Binder mutations against Type II secretion system protein H

The target is Type II secretion system protein H from Pseudomonas entomophila.

Target sequence: MMCALAVAGLLTHLGTSAYSAFSEVLHLSATARELAQTLRATRNEAMLRHQAVRIRPLEGNWGMGWGVSLEHDNQLLREHRLARPLRITASSAREVRFSRRGAPLGEGFGGITLDICQRTTLLSRHQVVLSPSGRVSLRSDEGRRCAGP

Starting minibinder, the first reference: SSALIQAALREARRVLEINEAVLRVLERLAAGGDSSWARALIPFVRAQRRIMLSMKQQLERELEAEEEEEEDDDDQ

This is the structural model for those sequences.
């Protein structure tokens, strides 16, 4: 009786630890892919509608999610809220904007880098890069830190 | 991020090795007919092994995808 409980408890602990590590890998990579897809889809939306479109972080925090809206009237087109918030930091501007022709607008010729951070180490594990040309790159460079401390 | 994936793979592989070792012992004890607790645990350990193997395979796919990833997806 006691042997079964001890073995089950130990194995449950080990499995939970492994699952936690696995879950973190998937959550970070899935979030990075969704953000990159949102950037690409939003650029396409701006071109299809011939209207400027913007992506803003929810509550001023990219780690909570983001919303896509028309710039003219703030009509919300889409919202993606992260059920498990992350630390996501941006290299510039609080939002991403695309002109009606799909050109990124704003500082740095509209380019931005979004770092998807590992929660415990503040290391950037994925980078979503929007170039001034409108190209979206998804990178997994090592050694890059998220902003701060 | 291959460092993060590799760390998760090491954990999954370690648990799988432990699962295999535990199953060998439990199956021997159950065959001896003197440990009902061993017979009760075998399905649990087999279930955990299946879960860990699935996780390992998915991590291997993630690692392969990162190593082969095109950095540029054009605005197509």
């Amino acid at each position: 009786m006691m042997c079964a409980l001890a073995v089950a408890g130990l194995l449950t602990h080990l499995g939970t630890s492994a699952y936690s590590a696995f879950s973190e890998v998937l959550h970070l990579s899935a979030t990075a892919r969704e953000l990159a897809q949102t950037l690409r889809a939003t650029r396409n939306e701006a071109m299809l509608r011939h209207q400027a479109v913007r992506i803003r972080p929810l509550e001023g925090n990219w780690g909570m999610g983001w919303g896509v809206s028309l710039e003219h009237d703030n009509q919300l087109l889409r919202e993606h809220r992260l059920a498990r918030p992350l630390r996501i930091t941006a290299s510039s501007a609080r939002e991403v904007r695309f002109s009606r022709r799909g050109a990124p607008l704003g500082e740095g010729f509209g380019g931005i880098t979004l770092d998807i951070c590992q929660r415990t180490t503040l290391l950037s594990r994925h980078q979503v890069v929007l170039s001034p040309s409108g190209r979206v790159s998804l990178r997994s460079d090592e050694g890059r830190r998220c902003a701060g401390p | 991020s291959s460092a993060l994936i590799q760390a998760a793979l090491r954990e999954a592989r370690r648990v799988l090795e432990i699962n295999e070792a535990v199953l060998r012992v439990l199956e021997r004890l159950a065959a001896g007919g003197d440990s009902s607790w061993a017979r009760a645990l075998i399905p649990f350990v087999r279930a955990q092994r299946r879960i860990m193997l699935s996780m390992k395979q998915q991590l291997e796919r993630e690692l392969e995808a990162e190593e082969e990833e095109e950095e540029d997806d054009d605005d197509q």

All structures and binding effects described here are predictions, and none has been measured.

1. Is E11K+N19A+L59E+D75M predicted to hurt binding? Result: Yes, severely, and no reliable bound structure emerges. In the reference, binder E11 on the first helix hydrogen-bonds to target S17, while L59 on the second rests against target F22 and V25. Reversing one charge and putting another on a hydrophobic patch are plausible causes, though neither is tested alone.

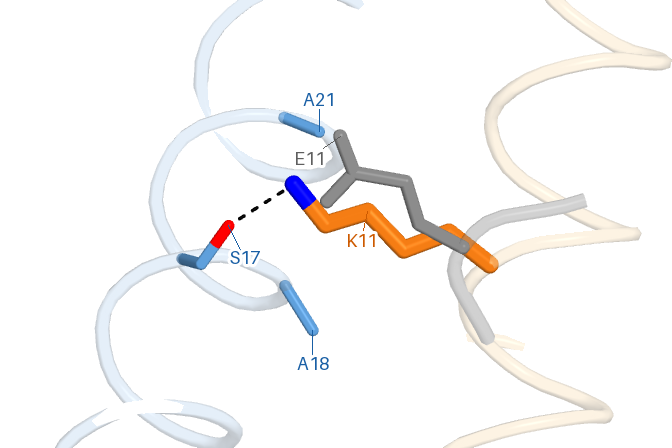
E11K near target S17, A18 and A21, with the old side chain gray, the new one orange and target residues blue. Throughout, dashed lines are the polar contacts of just the one model drawn; the text follows the consensus of the predictions, so the two can differ.

2. How does F44W+E71Q alter predicted recognition of the target? Result: Recognition worsens. Tryptophan keeps the contacts of binder F44 with target A8 and L11, but binder Q48, a helical turn away, loses its packing and hydrogen bond with target L11. Position 71 makes no lasting contact either way, so the larger ring probably disturbs the fit.

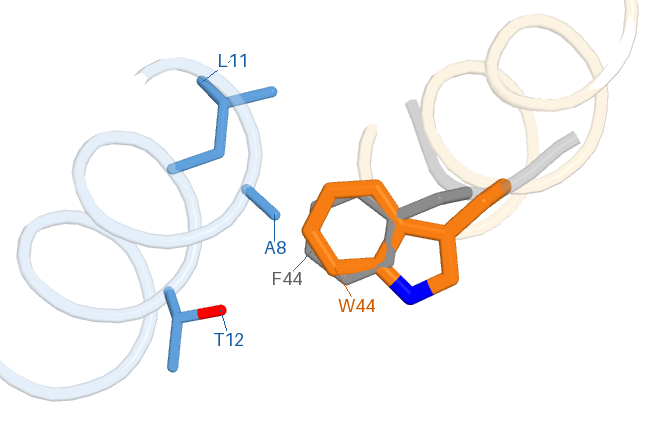
F44W near target A8, L11 and T12.

3. Where does A3V+E71D stand relative to the reference in predicted binding? Result: About level. Valine near the binder's N-terminus preserves the backbone hydrogen bond to target E142 and adds some packing there, while binder V45 loses touch with target L11. A bond made through the backbone can tolerate a different side chain.

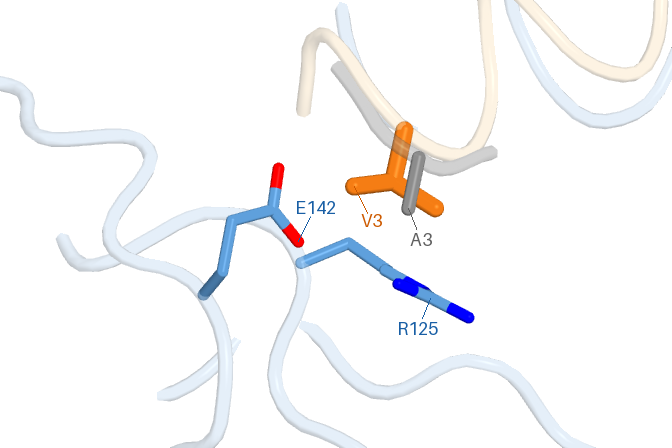
A3V near target R125 and E142.

4. How does A12M+W37V+D73W+D75L fare in the prediction? Result: It fares worse. Binder M12 reaches target A18 and F22, but V37 touches only target A4, where tryptophan also covered C3. The new tail residues give up faint contacts with target R135, and binder V45 and M55 lose packing. These losses may outweigh what methionine adds.

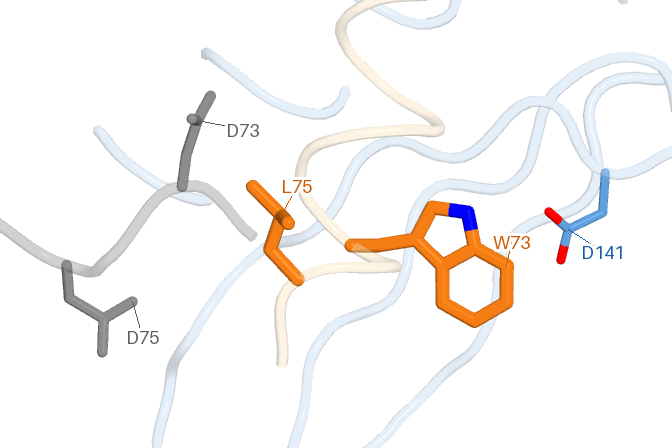
D73W and D75L near target D141, with the old binder overlaid on the new pose.

5. Would V22L+D74S be expected to weaken binding? Result: No, it is essentially neutral. The longer side chain at binder position 22 sits more firmly against target L11, but binder I18, W37 and V45 each lose some hydrophobic contact. Position 74 stays peripheral. Packing seems to be redistributed with no net gain.

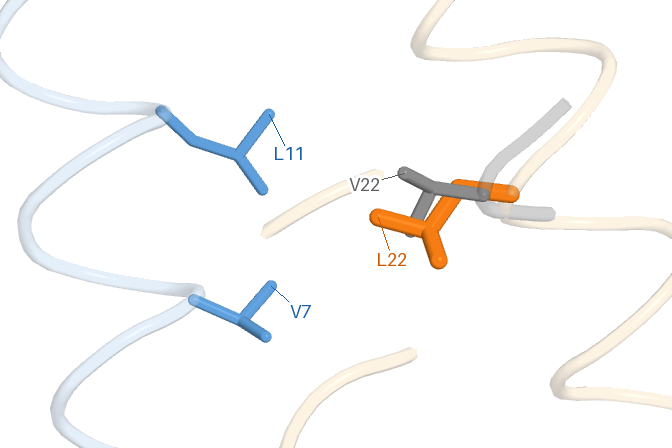
V22L near target V7 and L11.

6. What does A3V+F44Y+M52A+L59M do to modelled recognition? Result: Recognition worsens sharply. Binder Y44 gains a hydrogen bond to target T12 but leaves A8, and A52 is too short to reach target A18 as methionine did. Binder M59 keeps target F22 and V25 and adds L26, while V3 loses the bond to target E142. Thinner packing in the middle of the interface may be responsible, but no single mutation is isolated.

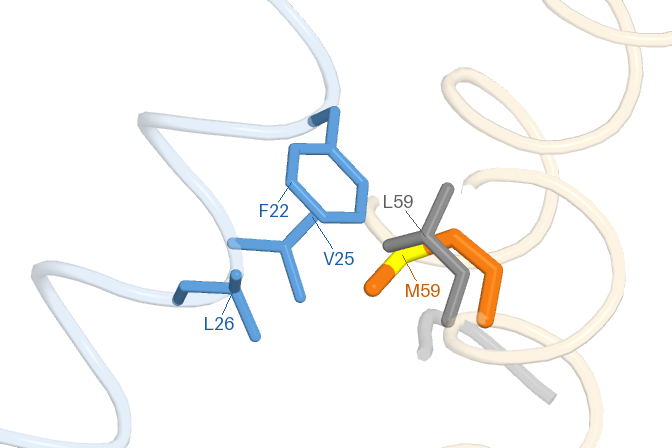
L59M near target F22, V25 and L26.

7. Where does the prediction place E11K+L59V+E69Y+E70W? Result: Far behind the reference. Binder K11 still bonds to target S17, V59 still meets target F22 and V25, and W70 gains target R139 and S140, although Y69 finds no partner. Elsewhere, target F22 picks up binder A8 and A12 and loses Q58. That rearrangement may matter, but the contacts do not readily explain so large a drop.

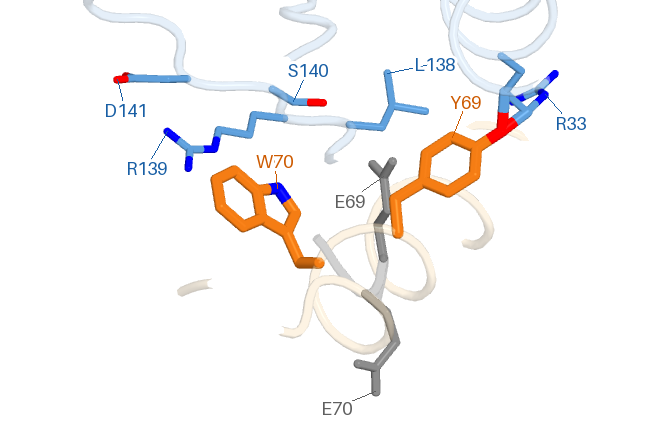
E70W and E69Y near target R33, L138, R139 and S140.

8. How does E11S+D74E compare with the reference in modelled binding? Result: It does worse. Serine at binder position 11 no longer bonds to target S17 and only grazes A18. Position 74 gives up just a faint contact with target R135, so the likelier cause is that serine lacks glutamate's reach.

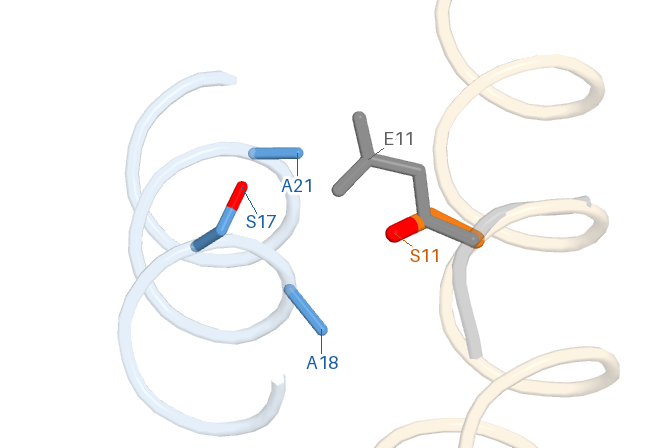
E11S near target S17, A18 and A21.

9. Does predicted binding suffer with V15I+D72E+D73A+D75G? Result: Yes, greatly. The binder shifts, bringing its A8, E11, A12 and I15 against target F22, while its N-terminus loses packing with target R125 and backbone hydrogen bonds to E142. A new backbone bond from binder A73 to target R135 does not compensate. The bulkier isoleucine may drive the shift, though the tail changes too.

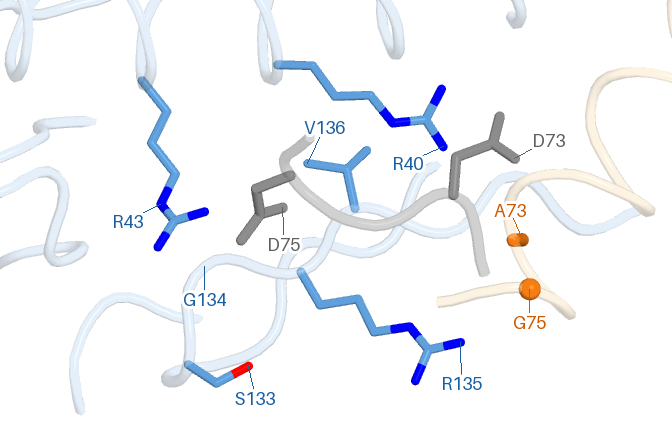
D73A and D75G near target R40, R43 and R135.

10. How is E11D+V45T+E62I+E71L expected to change recognition? Result: Recognition becomes much worse, with no dependable model of the complex. Aspartate shortens the binder side chain that reaches target S17, threonine brings a hydroxyl to where binder V45 meets target L11, and isoleucine cannot make the salt bridge from binder E62 to target R33. Any of these could contribute.

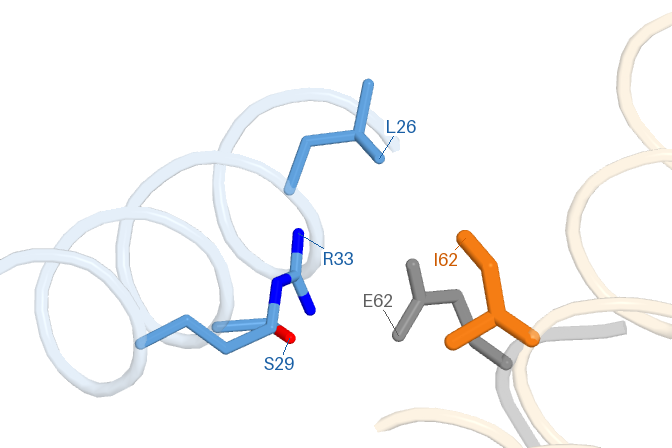
E62I near target L26, S29 and R33.

11. Where does A65Q+E66Q stand in predicted binding? Result: Ahead of the reference, which it now replaces. Binder Q65, late in the second helix, lies against target R33, which alanine did not reach. Binder Q66 trades packing against target S140 for light contacts with R33, H126 and S140. Glutamine's length plausibly suits the long arginine side chain, although removing the charge at 66 may also count.

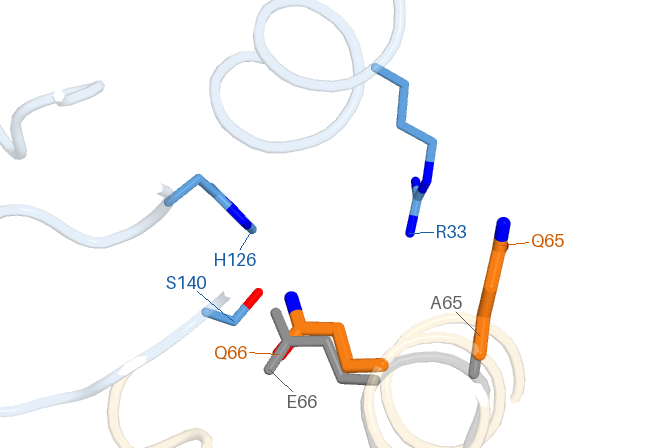
E66Q and A65Q near target R33, H126 and S140.

12. How does E11W+M52I fare against the new reference in the model? Result: Far worse, and the binder cannot be placed with confidence. Binder E11 and M52 both lie against target A18 in the reference. A bulky ring and a stiffer, branched side chain may fit that close approach poorly, and glutamate's bond to target S17 is put at risk.

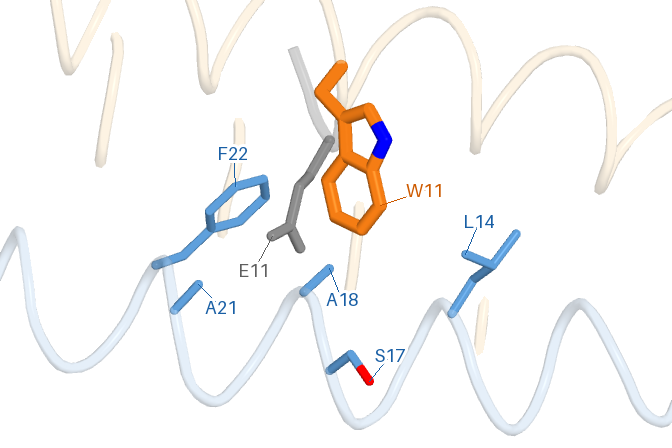
E11W near target S17, A18 and F22.

13. Is E62P+Q65T likely to harm binding, according to the prediction? Result: Yes, badly. Binder E62's hydrogen bond to target S29 and salt bridge with R33 disappear, as does Q65's contact with that arginine. Neither replacement engages the target. Proline also lacks the backbone NH that a helix needs, so it may distort this stretch.

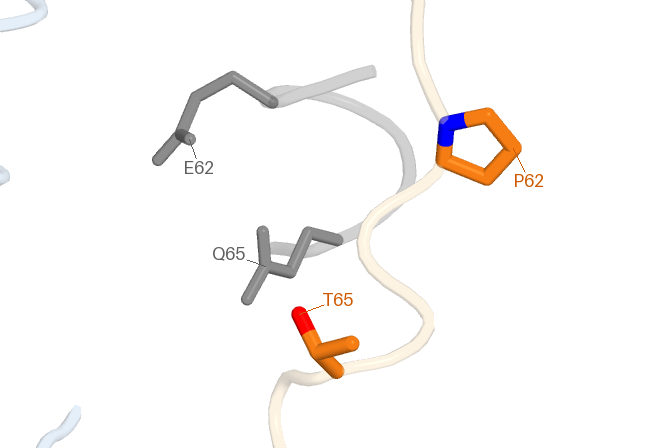
E62P and Q65T, with the old binder overlaid on the new pose and no target residue near enough to draw.

14. How does E11Q+Q48H affect computed recognition? Result: Recognition is about unchanged. Binder Q11 keeps the hydrogen bond to target S17 and the contact with A18, while H48 reproduces glutamine's packing and bond to the backbone of target L11. Position 11 apparently can do without a negative charge here, provided that length and hydrogen bonding are preserved.

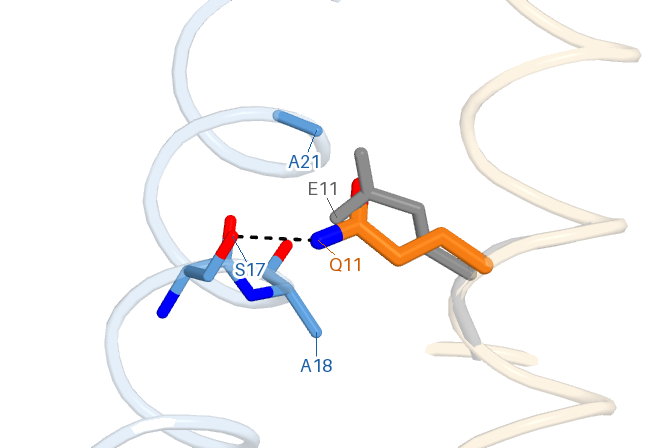
E11Q near target S17, A18 and A21.

15. Where does F44E+Q65N fall in predicted binding? Result: Far behind the reference. Glutamate at binder position 44 abandons target L11, the shorter N65 only brushes target R33, and binder E11 loses its bond to target S17. A charged group is a poor partner for leucine, which probably accounts for part of the decline.

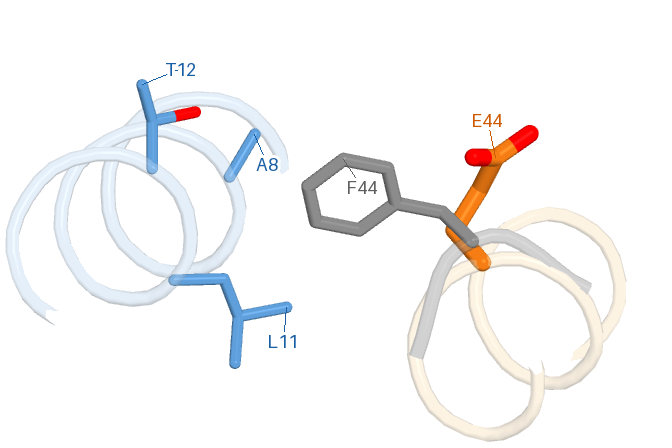
F44E near target A8, L11 and T12.

16. How does S1P+L4V+Q66N+E70D perform in the prediction? Result: Much worse, yielding no trustworthy binding arrangement. In the reference, binder L4 nestles against target V25 and R125, whereas S1, Q66 and E70 make only glancing contacts. Shortening the leucine is therefore the leading suspect, though it is not tested separately.

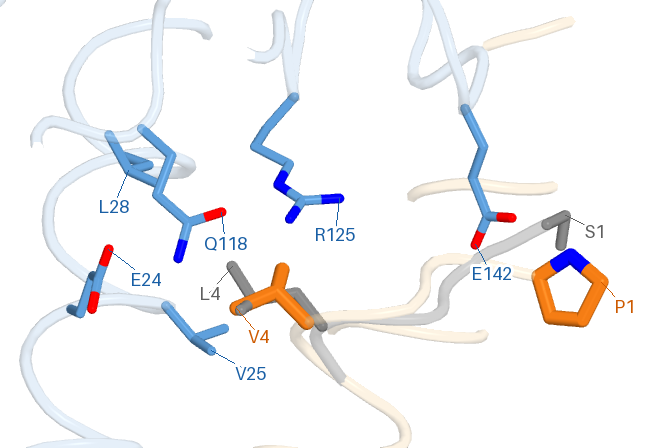
L4V and S1P near target V25, R125 and E142.

17. Would A3P+I5T+N19D+D73A be predicted to hurt binding? Result: No, it helps, and this variant becomes the reference. Binder P3 swaps a backbone hydrogen bond for packing against target E142, T5 settles against target V25, and A73 meets target R139, while D19 stays marginal. Binder L4 gains target Q118, and E11 adds a bond to the backbone of target A18. Proline is well tolerated at the start of a helix and may help seat it, but the credit belongs to the whole set.

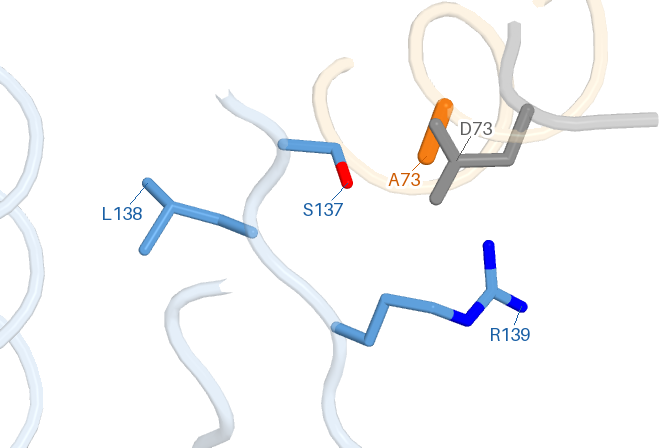
D73A near target S137, L138 and R139.

18. How does E11Q+V15I change predicted recognition? Result: Recognition worsens. Binder Q11 leaves target S17 and A18, I15 leaves target L14, and both move onto F22. Binder L4 and T5 also lose contacts. Since E11Q was tolerated in variant 14 and variant 9 showed a similar drift with V15I, isoleucine is the likelier cause.

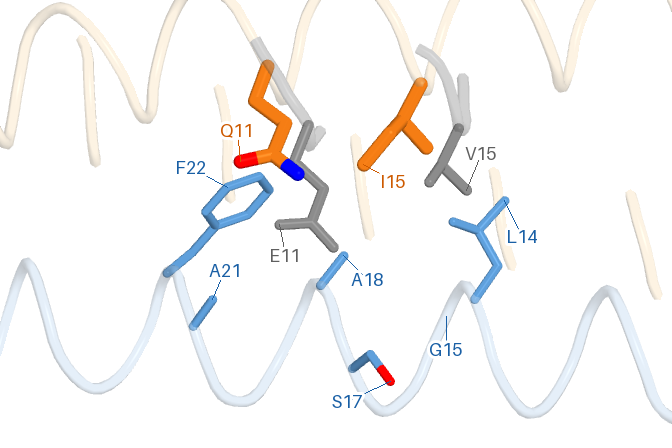
E11Q and V15I near target L14, S17, A18 and F22.

The best design overall is variant 17, which carries A3P+I5T+N19D+A65Q+E66Q+D73A. It is predicted to bind far better than the starting design, with a confidently modelled interface.

Final sequence: SSPLTQAALREARRVLEIDEAVLRVLERLAAGGDSSWARALIPFVRAQRRIMLSMKQQLERELEQQEEEEEDADDQ

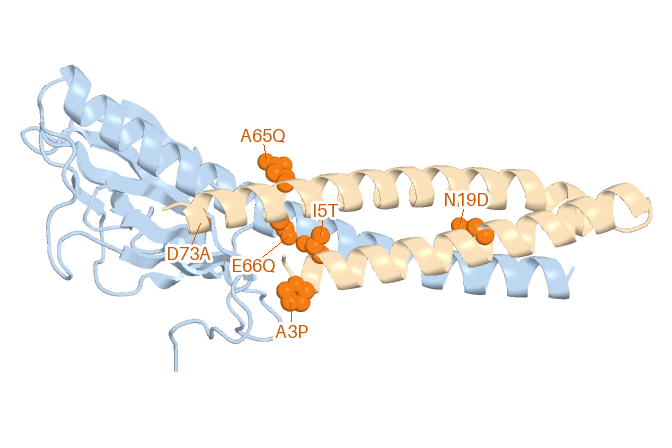
The final complex, with the target pale blue, the binder pale orange and side chains that differ from the start as orange spheres.

The predictions favor two binder helices fitted closely along the target's largely hydrophobic N-terminal helix. On the binder's second helix, that means W37 at target C3 and A4, F44 at target A8 and L11, and M52, M55 and L59 along the stretch from target G15 to V25. On the first, it means L4 at target V25 and R125, and a compact V15 at target L14. Every variant replacing binder L4, V15, W37, F44, M52 or L59 falls behind, though always alongside other mutations.

The favored polar side chains are those with enough reach: glutamate, or possibly glutamine, at binder position 11 for target S17, and glutamine or histidine at 48 for the backbone of target L11. Target R33 is best served by binder E62 and Q65, joined in the final model by a salt bridge from E69. Binder positions 3 and 22 allow some variation.

The predictions discourage charges on the hydrophobic face, proline within the second helix, shortened polar side chains at binder positions 11 and 65, and extra bulk that appears to turn the first helix toward target F22. A new contact is worth little if it unseats the rest of the interface.